User: The target is a Nudix hydrolase domain-containing protein from candidate division MSBL1, or possibly one domain of it: MFLDQEEISKLEDRYGRPREISFGEIKMQEDEFDLLRRSMEGGRAHDVTIFTFVKGEVVVIQKPSHPPKVFRAPGGGVEPCENIEDGIRREMYEETGLEIEIERYVLRTMVTFVRDTERRDWTSHVFLASKVGGRLDPKDTEEVAKARLVSSEKLLGGIRDRMLESGRGGLIYRAKLTDAFFEEVNRQGYIS

The starting design is a 90-residue minibinder: GRKLNDDEVTELRLDARAEFKAKVRARFSKEDADDALDIFDELYDEIVLKNSPLKPLEMTEAQLNAQLTKVQAIAYKEFLAFHARKEAAQ

The predicted pose of the binder on its target:
Amino acid sequence: MFLDQEEISKLEDRYGRPREISFGEIKMQEDEFDLLRRSMEGGRAHDVTIFTFVKGEVVVIQKPSHPPKVFRAPGGGVEPCENIEDGIRREMYEETGLEIEIERYVLRTMVTFVRDTERRDWTSHVFLASKVGGRLDPKDTEEVAKARLVSSEKLLGGIRDRMLESGRGGLIYRAKLTDAFFEEVNRQGYIS
Amino acid sequence: GRKLNDDEVTELRLDARAEFKAKVRARFSKEDADDALDIFDELYDEIVLKNSPLKPLEMTEAQLNAQLTKVQAIAYKEFLAFHARKEAAQ
Repeated sequence: MFLDQEEISKLEDRYGRPREISFGEIKMQEDEFDLLRRSMEGGRAHDVTIFTFVKGEVVVIQKPSHPPKVFRAPGGGVEPCENIEDGIRREMYEETGLEIEIERYVLRTMVTFVRDTERRDWTSHVFLASKVGGRLDPKDTEEVAKARLVSSEKLLGGIRDRMLESGRGGLIYRAKLTDAFFEEVNRQGYIS
Repeated sequence: GRKLNDDEVTELRLDARAEFKAKVRARFSKEDADDALDIFDELYDEIVLKNSPLKPLEMTEAQLNAQLTKVQAIAYKEFLAFHARKEAAQ
């Protein structure tokens, strides 16, 4: 997925101006960094990440490659030629089976993943959403092992701790991103 | 009965899950209820999605409710065992 400034401006006009946060450098192991580097060969450096609440709980997914009991908010790249909003809805449907409505553009997070002297910059566009239909039933079973509802306390507690202890720079980034999301939505009063 | 649609399957599952949570919360903490809900969700996948002869969209409301009642009963039993082991490990 590749975003330009005009696309970002349109998202901000419709969904609000996100808080910008840089997490600096996060180290990756060689195998993880190699996968990242290959995924970026087409110039891709952005994802969308979607926090959706259903009856007060958070929609999360587990990928087959994730450690046991590790979950994170759904998200991924937007296809070339696809507008970002359609990409958000596509990723949510594919990974969770849910139909959603985008409520807020909450964060724009930045990180530099490092391995030895190599560096790759990455940006996530983080949204708050609500469920408007569907059922929790991942459609892309090759990429998603489970989709679940969890309390925010568990996501910020035991699940967060497992991400930080994983040794995986991508999951460490997701833990930091998740902390920032809840801090910002609490500060703004977006959920209650 | 007629066959369920996506929204009906979702609501029946969420209602059964909320009812189960309330049963656990009557005697246990919020943190304990999170553990119990993990067990409920795993059993829903195993009993309803994986090992049922019918998929949820092929079920009537009565059929899915019967499966959800089974999930609730087994999940509560397994949660009690899990909680007892957790307390003994303290």

Where do they meet?

Advisor: The site on the target includes strand residues E57, K146, R148 and L149, loop residues K55, G134 and R135, and helix residues E153 and K154. The binder's first helix lies against K55, E57, G134, R135 and L149, while its second offers acidic side chains to K146, R148 and K154. All structures and outcomes here come from computer prediction, not from experiment. Each round tests a binder mutation against the baseline, meaning the best design so far.

User: What does R17S do in the first helix?

Advisor: The binder's R17 forms a salt bridge with target E57 and a hydrogen bond to the backbone of target L149. With serine, the design ranks far worse. S17 holds no steady contact, and although binder L14 now packs against L149, binder T10 loses its hydrogen bond to target G134. Serine probably lacks both the reach and the charge to replace arginine.

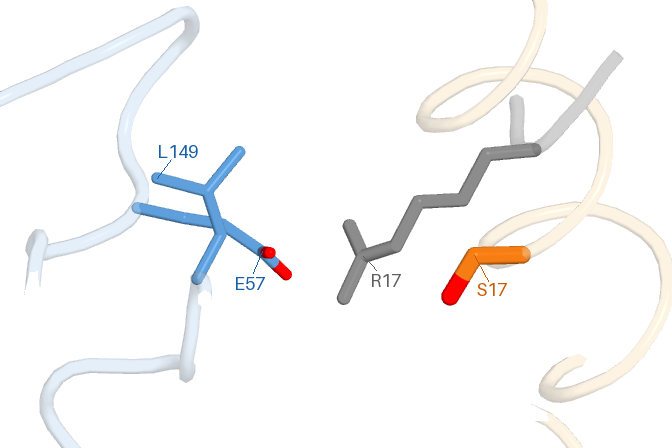
R17S beside target E57 and L149, with the old side chain in gray, the new one in orange and target residues in blue. Only one of the repeated predictions is pictured each time, with dashes for its possible hydrogen bonds; the text counts only contacts that most of the models share.

User: How about E42W, in the second helix?

Advisor: E42 pairs with two positive target residues, K146 and R148. The mutant is expected to be a much weaker binder. It has no reliably predicted placement on the target, so its contacts can't be read, but a bulky, neutral ring is presumably a poor partner for those charges.

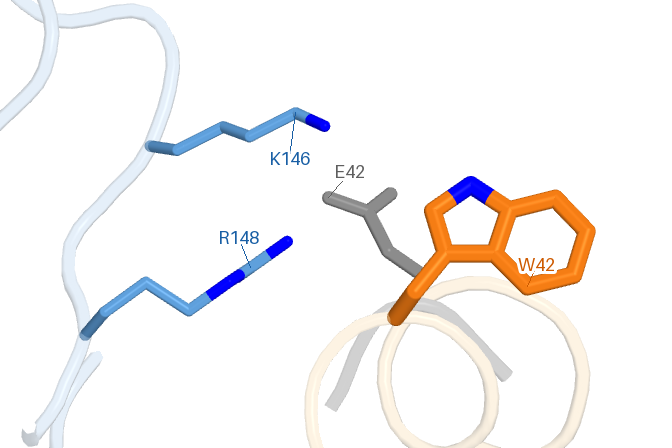
E42W with target K146 and R148.

User: And D7L?

Advisor: D7, in the first helix, only grazes target G133 and G134. Leucine there ranks far worse and makes no lasting contact. So little contact hardly explains so large a drop, though a greasy side chain may be ill suited to sitting beside polar backbone groups.

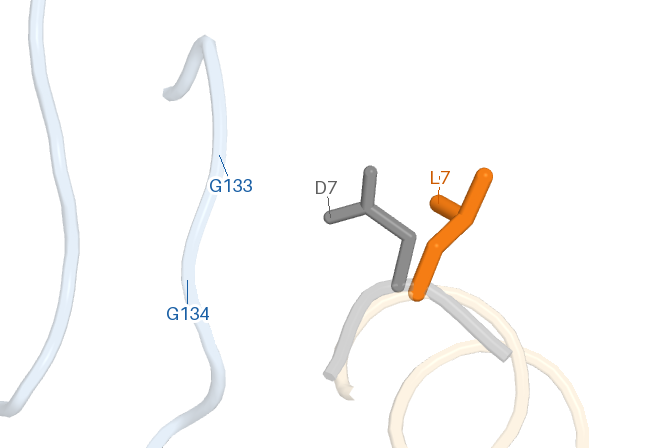
D7L near target G133 and G134.

User: What happens with D45T?

Advisor: D45, on the second helix, makes a salt bridge to target R148. Threonine is expected to give a much weaker binder, and the prediction can't place it with confidence. Losing the negative charge is a likely cause, and threonine's branching may also be unfavorable in a helix.

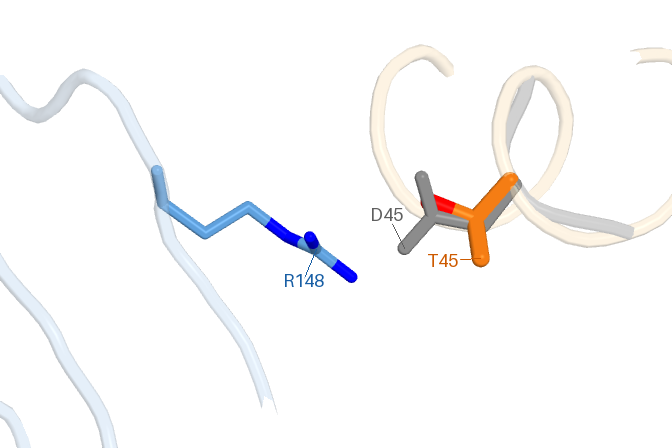
D45T laid onto the earlier design's pose, with target R148.

User: Where does R13H leave the design?

Advisor: R13, in the first helix, just brushes target L136. This mutant ranks better, so R13H becomes part of the baseline. H13 has no steady target contact, but neighboring binder L14 gains packing against target L149. The benefit may be indirect, perhaps from removing a positive charge near a largely positive site; the contacts don't settle it.

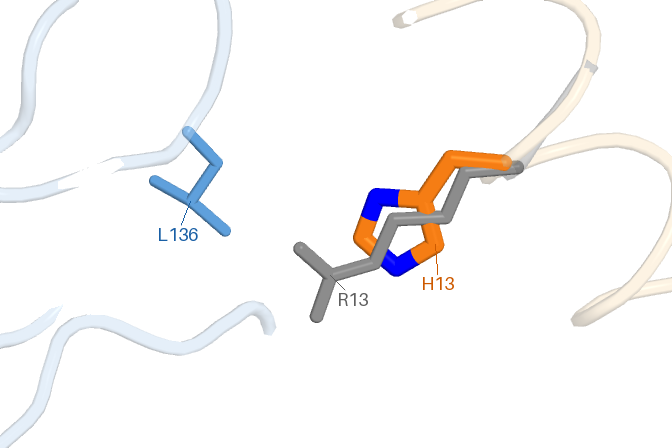
R13H next to target L136.

User: What about D41N?

Advisor: D41, in the second helix, packs against target R148. The amide version is expected to be a much weaker binder. N41 keeps that packing and adds a hydrogen bond to the backbone of target L149. Binder K30, D34 and D35 also gain contacts with target E153, S151 and K154 respectively, while L14 loses its packing on L149. That loss, or the missing charge beside R148, may outweigh the additions.

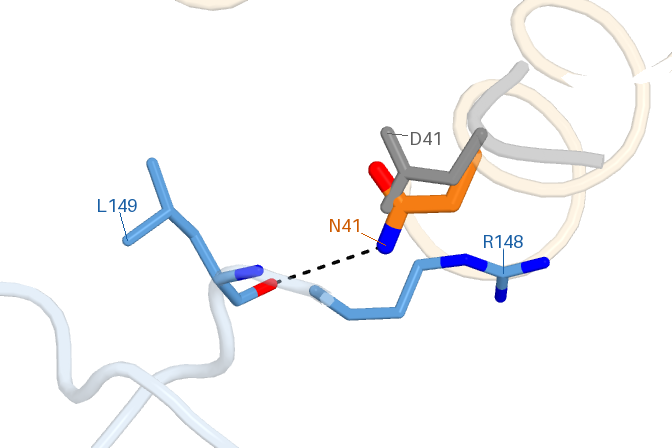
D41N with target R148 and L149.

User: How does E42I fare?

Advisor: It replaces the glutamate that bridges target K146 and R148, and it ranks far worse. I42 makes only glancing contact with R148. Isoleucine is smaller than tryptophan and also does badly, which suggests that the lost charge matters more than bulk.

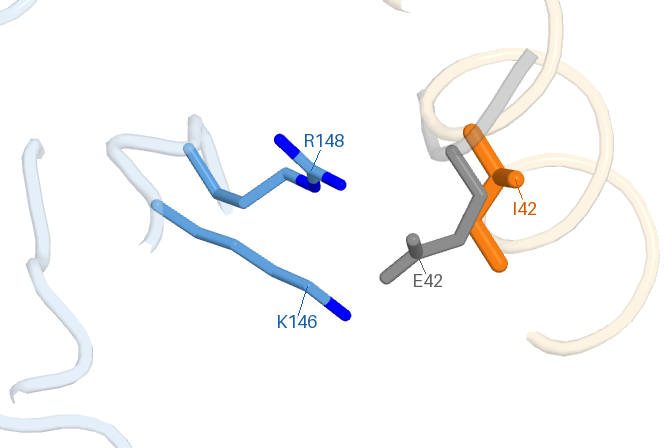
E42I facing target K146 and R148.

User: And D45G?

Advisor: The aspartate in question is the one paired with target R148. Glycine is expected to make a much weaker binder. G45 keeps no stable contact, and binder L14 comes away from target L149. Beyond removing the salt bridge, glycine probably loosens the helix.

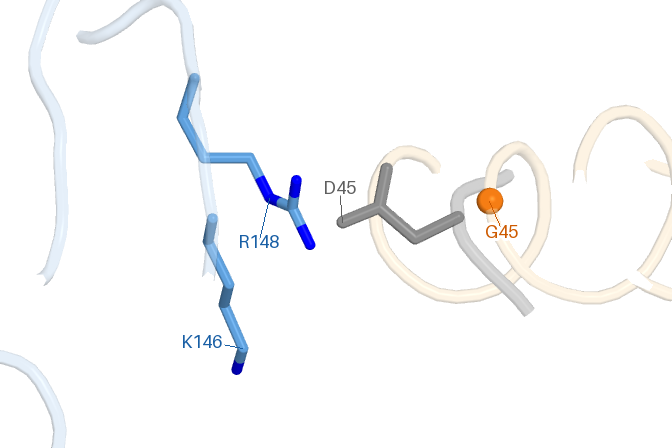
D45G with target K146 and R148.

User: What comes of T10Q?

Advisor: T10, in the first helix, hydrogen-bonds to the backbone of target G134. With glutamine the design is expected to be a stronger binder, and the baseline now carries R13H/T10Q. Q10 packs against target K131 and R135 and hydrogen-bonds to the backbone of L136, while binder D7 picks up a hydrogen bond to the backbone of G134. The longer side chain seems able to lie along the target's loop and still reach a partner with its polar tip.

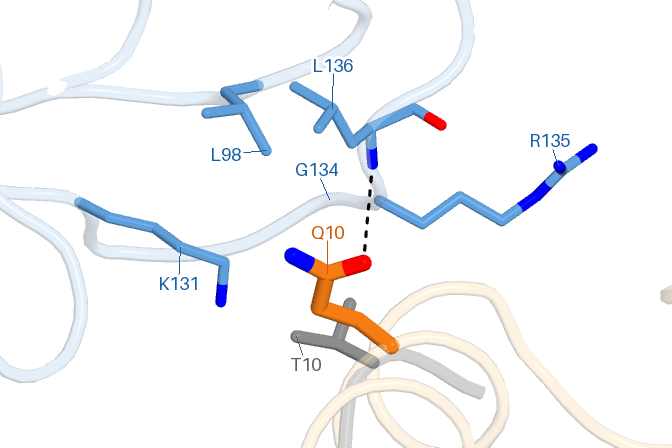
T10Q among target L98, K131, G134, R135 and L136.

User: What does D45N give?

Advisor: D45 still has its salt bridge to target R148 going in. The mutant ranks worse. N45 has no persistent contact, although binder D15 gains a salt bridge with target K55. Asparagine keeps nearly the shape of aspartate without its charge, so together with threonine and glycine it points to charge as what this position needs.

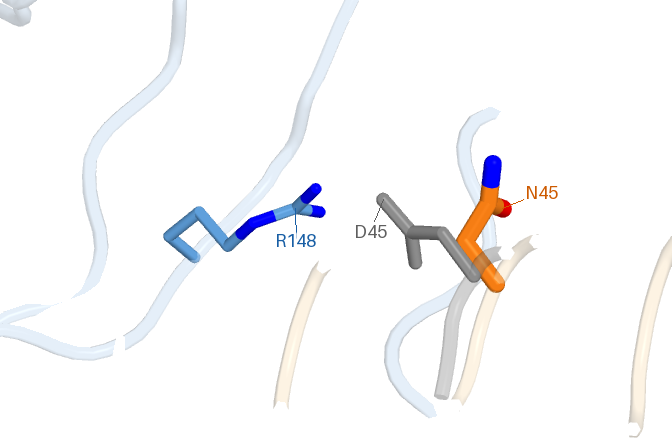
D45N beside target R148.

User: And the same swap earlier in that helix, D34N?

Advisor: In the current baseline, D34 only lightly touches target S151 and K154. Asparagine is expected to yield a weaker binder. N34 brushes the same residues, so the contacts don't account for the drop. A longer-range attraction between the aspartate and K154 is one possibility.

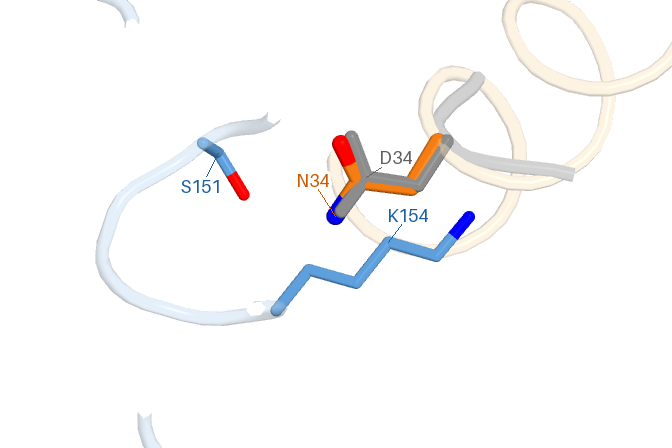
D34N near target S151 and K154.

User: How does L37I compare?

Advisor: L37, in the second helix, makes marginal contact with target E57. The mutant ranks about the same, and the baseline keeps leucine. I37 has no steady target contact, so this position probably contributes little directly, at least with these two similar side chains.

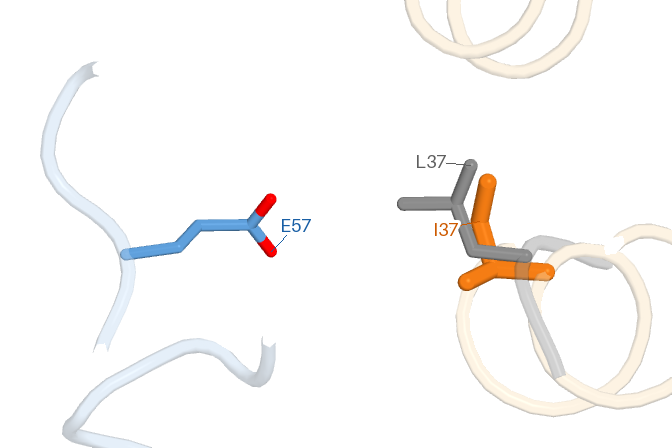
L37I near target E57.

User: What about E42D?

Advisor: E42 is still engaged with target K146 and R148. Aspartate is expected to make a stronger binder, and E42D joins R13H/T10Q in the baseline. D42 keeps both salt bridges. Unlike tryptophan and isoleucine it preserves the charge, and its shorter, less flexible side chain may hold that charge in place at lower cost. The contacts alone don't distinguish the two acids.

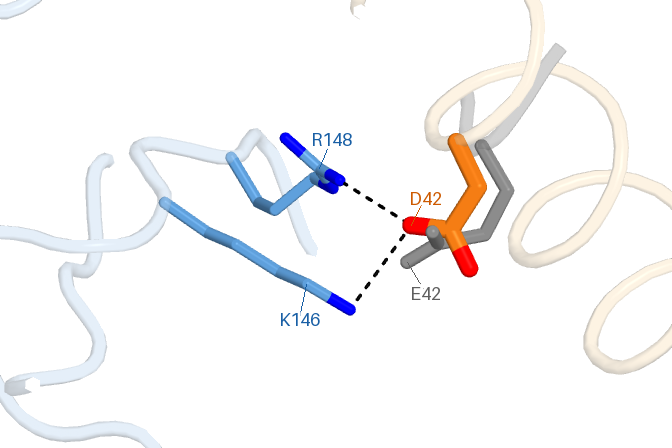
E42D with target K146 and R148.

User: What is the effect of Q10V?

Advisor: Q10 rests on target K131 and R135 and hydrogen-bonds to the backbone of L136. Valine ranks far worse. V10 retains the packing but can't make the side-chain hydrogen bond, and binder D7 loses its bond to target G134. Both threonine and glutamine bond to this loop's backbone, so packing alone appears insufficient.

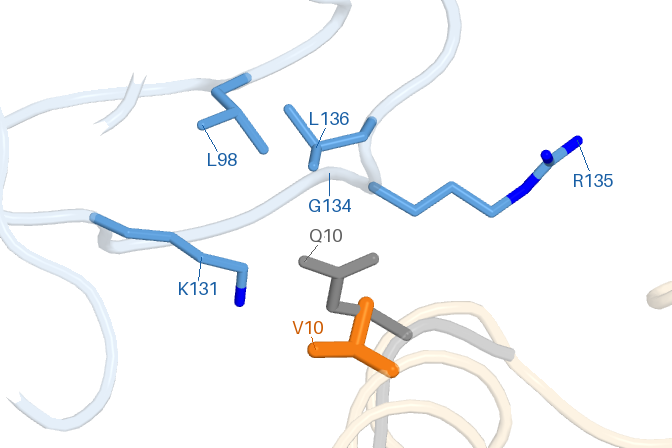
Q10V among target L98, K131, G134, R135 and L136.

User: And D7N?

Advisor: In this baseline, D7 hydrogen-bonds to the backbone of target G134. The ranking is essentially unchanged, and D7 stays. N7 gives up that bond and only skims target K131, so neither the bond nor the charge looks essential. Set beside leucine, tested on an earlier baseline, this suggests that the position mainly prefers a polar side chain.

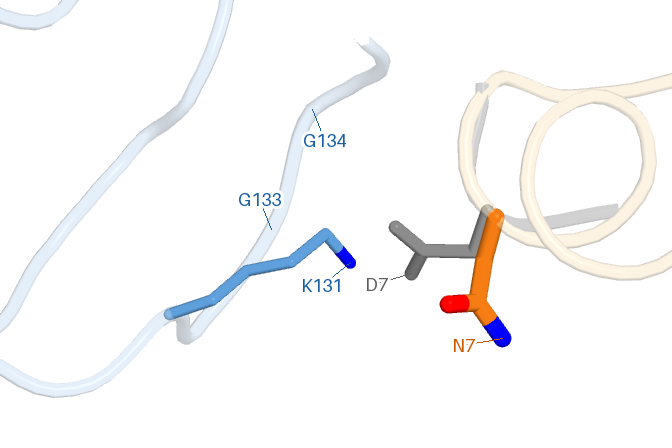
D7N near target K131, G133 and G134.

User: What does G1M do?

Advisor: G1 sits in the loop at the binder's N-terminus, with no steady target contact. Methionine ranks about level with it and is not carried forward. M1 doesn't engage the target either, presumably because it lies too far away.

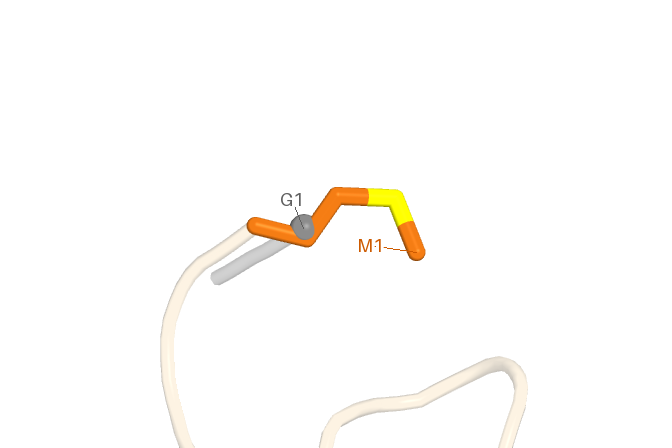
G1M, with no target residue close enough to be drawn.

User: Which design is best overall?

Advisor: The one carrying T10Q/R13H/E42D, which ranks far better than the start and has a confidently predicted interface. Its sequence is: GRKLNDDEVQELHLDARAEFKAKVRARFSKEDADDALDIFDDLYDEIVLKNSPLKPLEMTEAQLNAQLTKVQAIAYKEFLAFHARKEAAQ

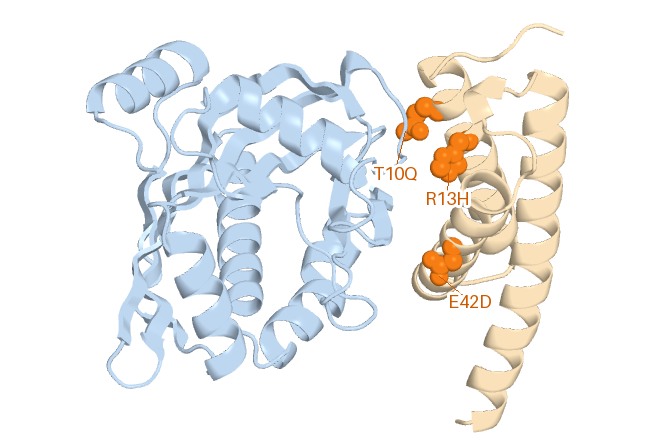
The whole final complex, with the target in pale blue, the binder in pale orange and side chains that differ from the start as orange spheres.

User: So what does this target want from a binder?

Advisor: The predictions favor an acidic second helix facing the target's positive residues. Binder position 42 needs an acid for K146 and R148, with aspartate preferred over glutamate, and D45 supplies another for R148. Aspartate also beats asparagine at 41, beside R148, and at 34, beside K154. Binder D38 pairs with K154 too, but is untested.

On the first helix, the predictions favor a long positive side chain at 17, where arginine reaches target E57 and the L149 backbone. Position 10 does best with glutamine, which both packs on the target and bonds to the L136 backbone. Position 7 seems to need polarity, and histidine outranks arginine at 13 without a steady contact of its own. Binder D6, V9 and P56 against target R135, L14 against K55 and L149, and L49 against D137 complete the modelled interface, though none is varied here.

The changes to avoid are neutralizing the acids at 34, 41, 42 and 45, cutting R17 down to serine, and putting hydrophobic side chains at 7, 10 or 42. Extra contacts alone are no guide, since D41N adds them and still ranks far worse.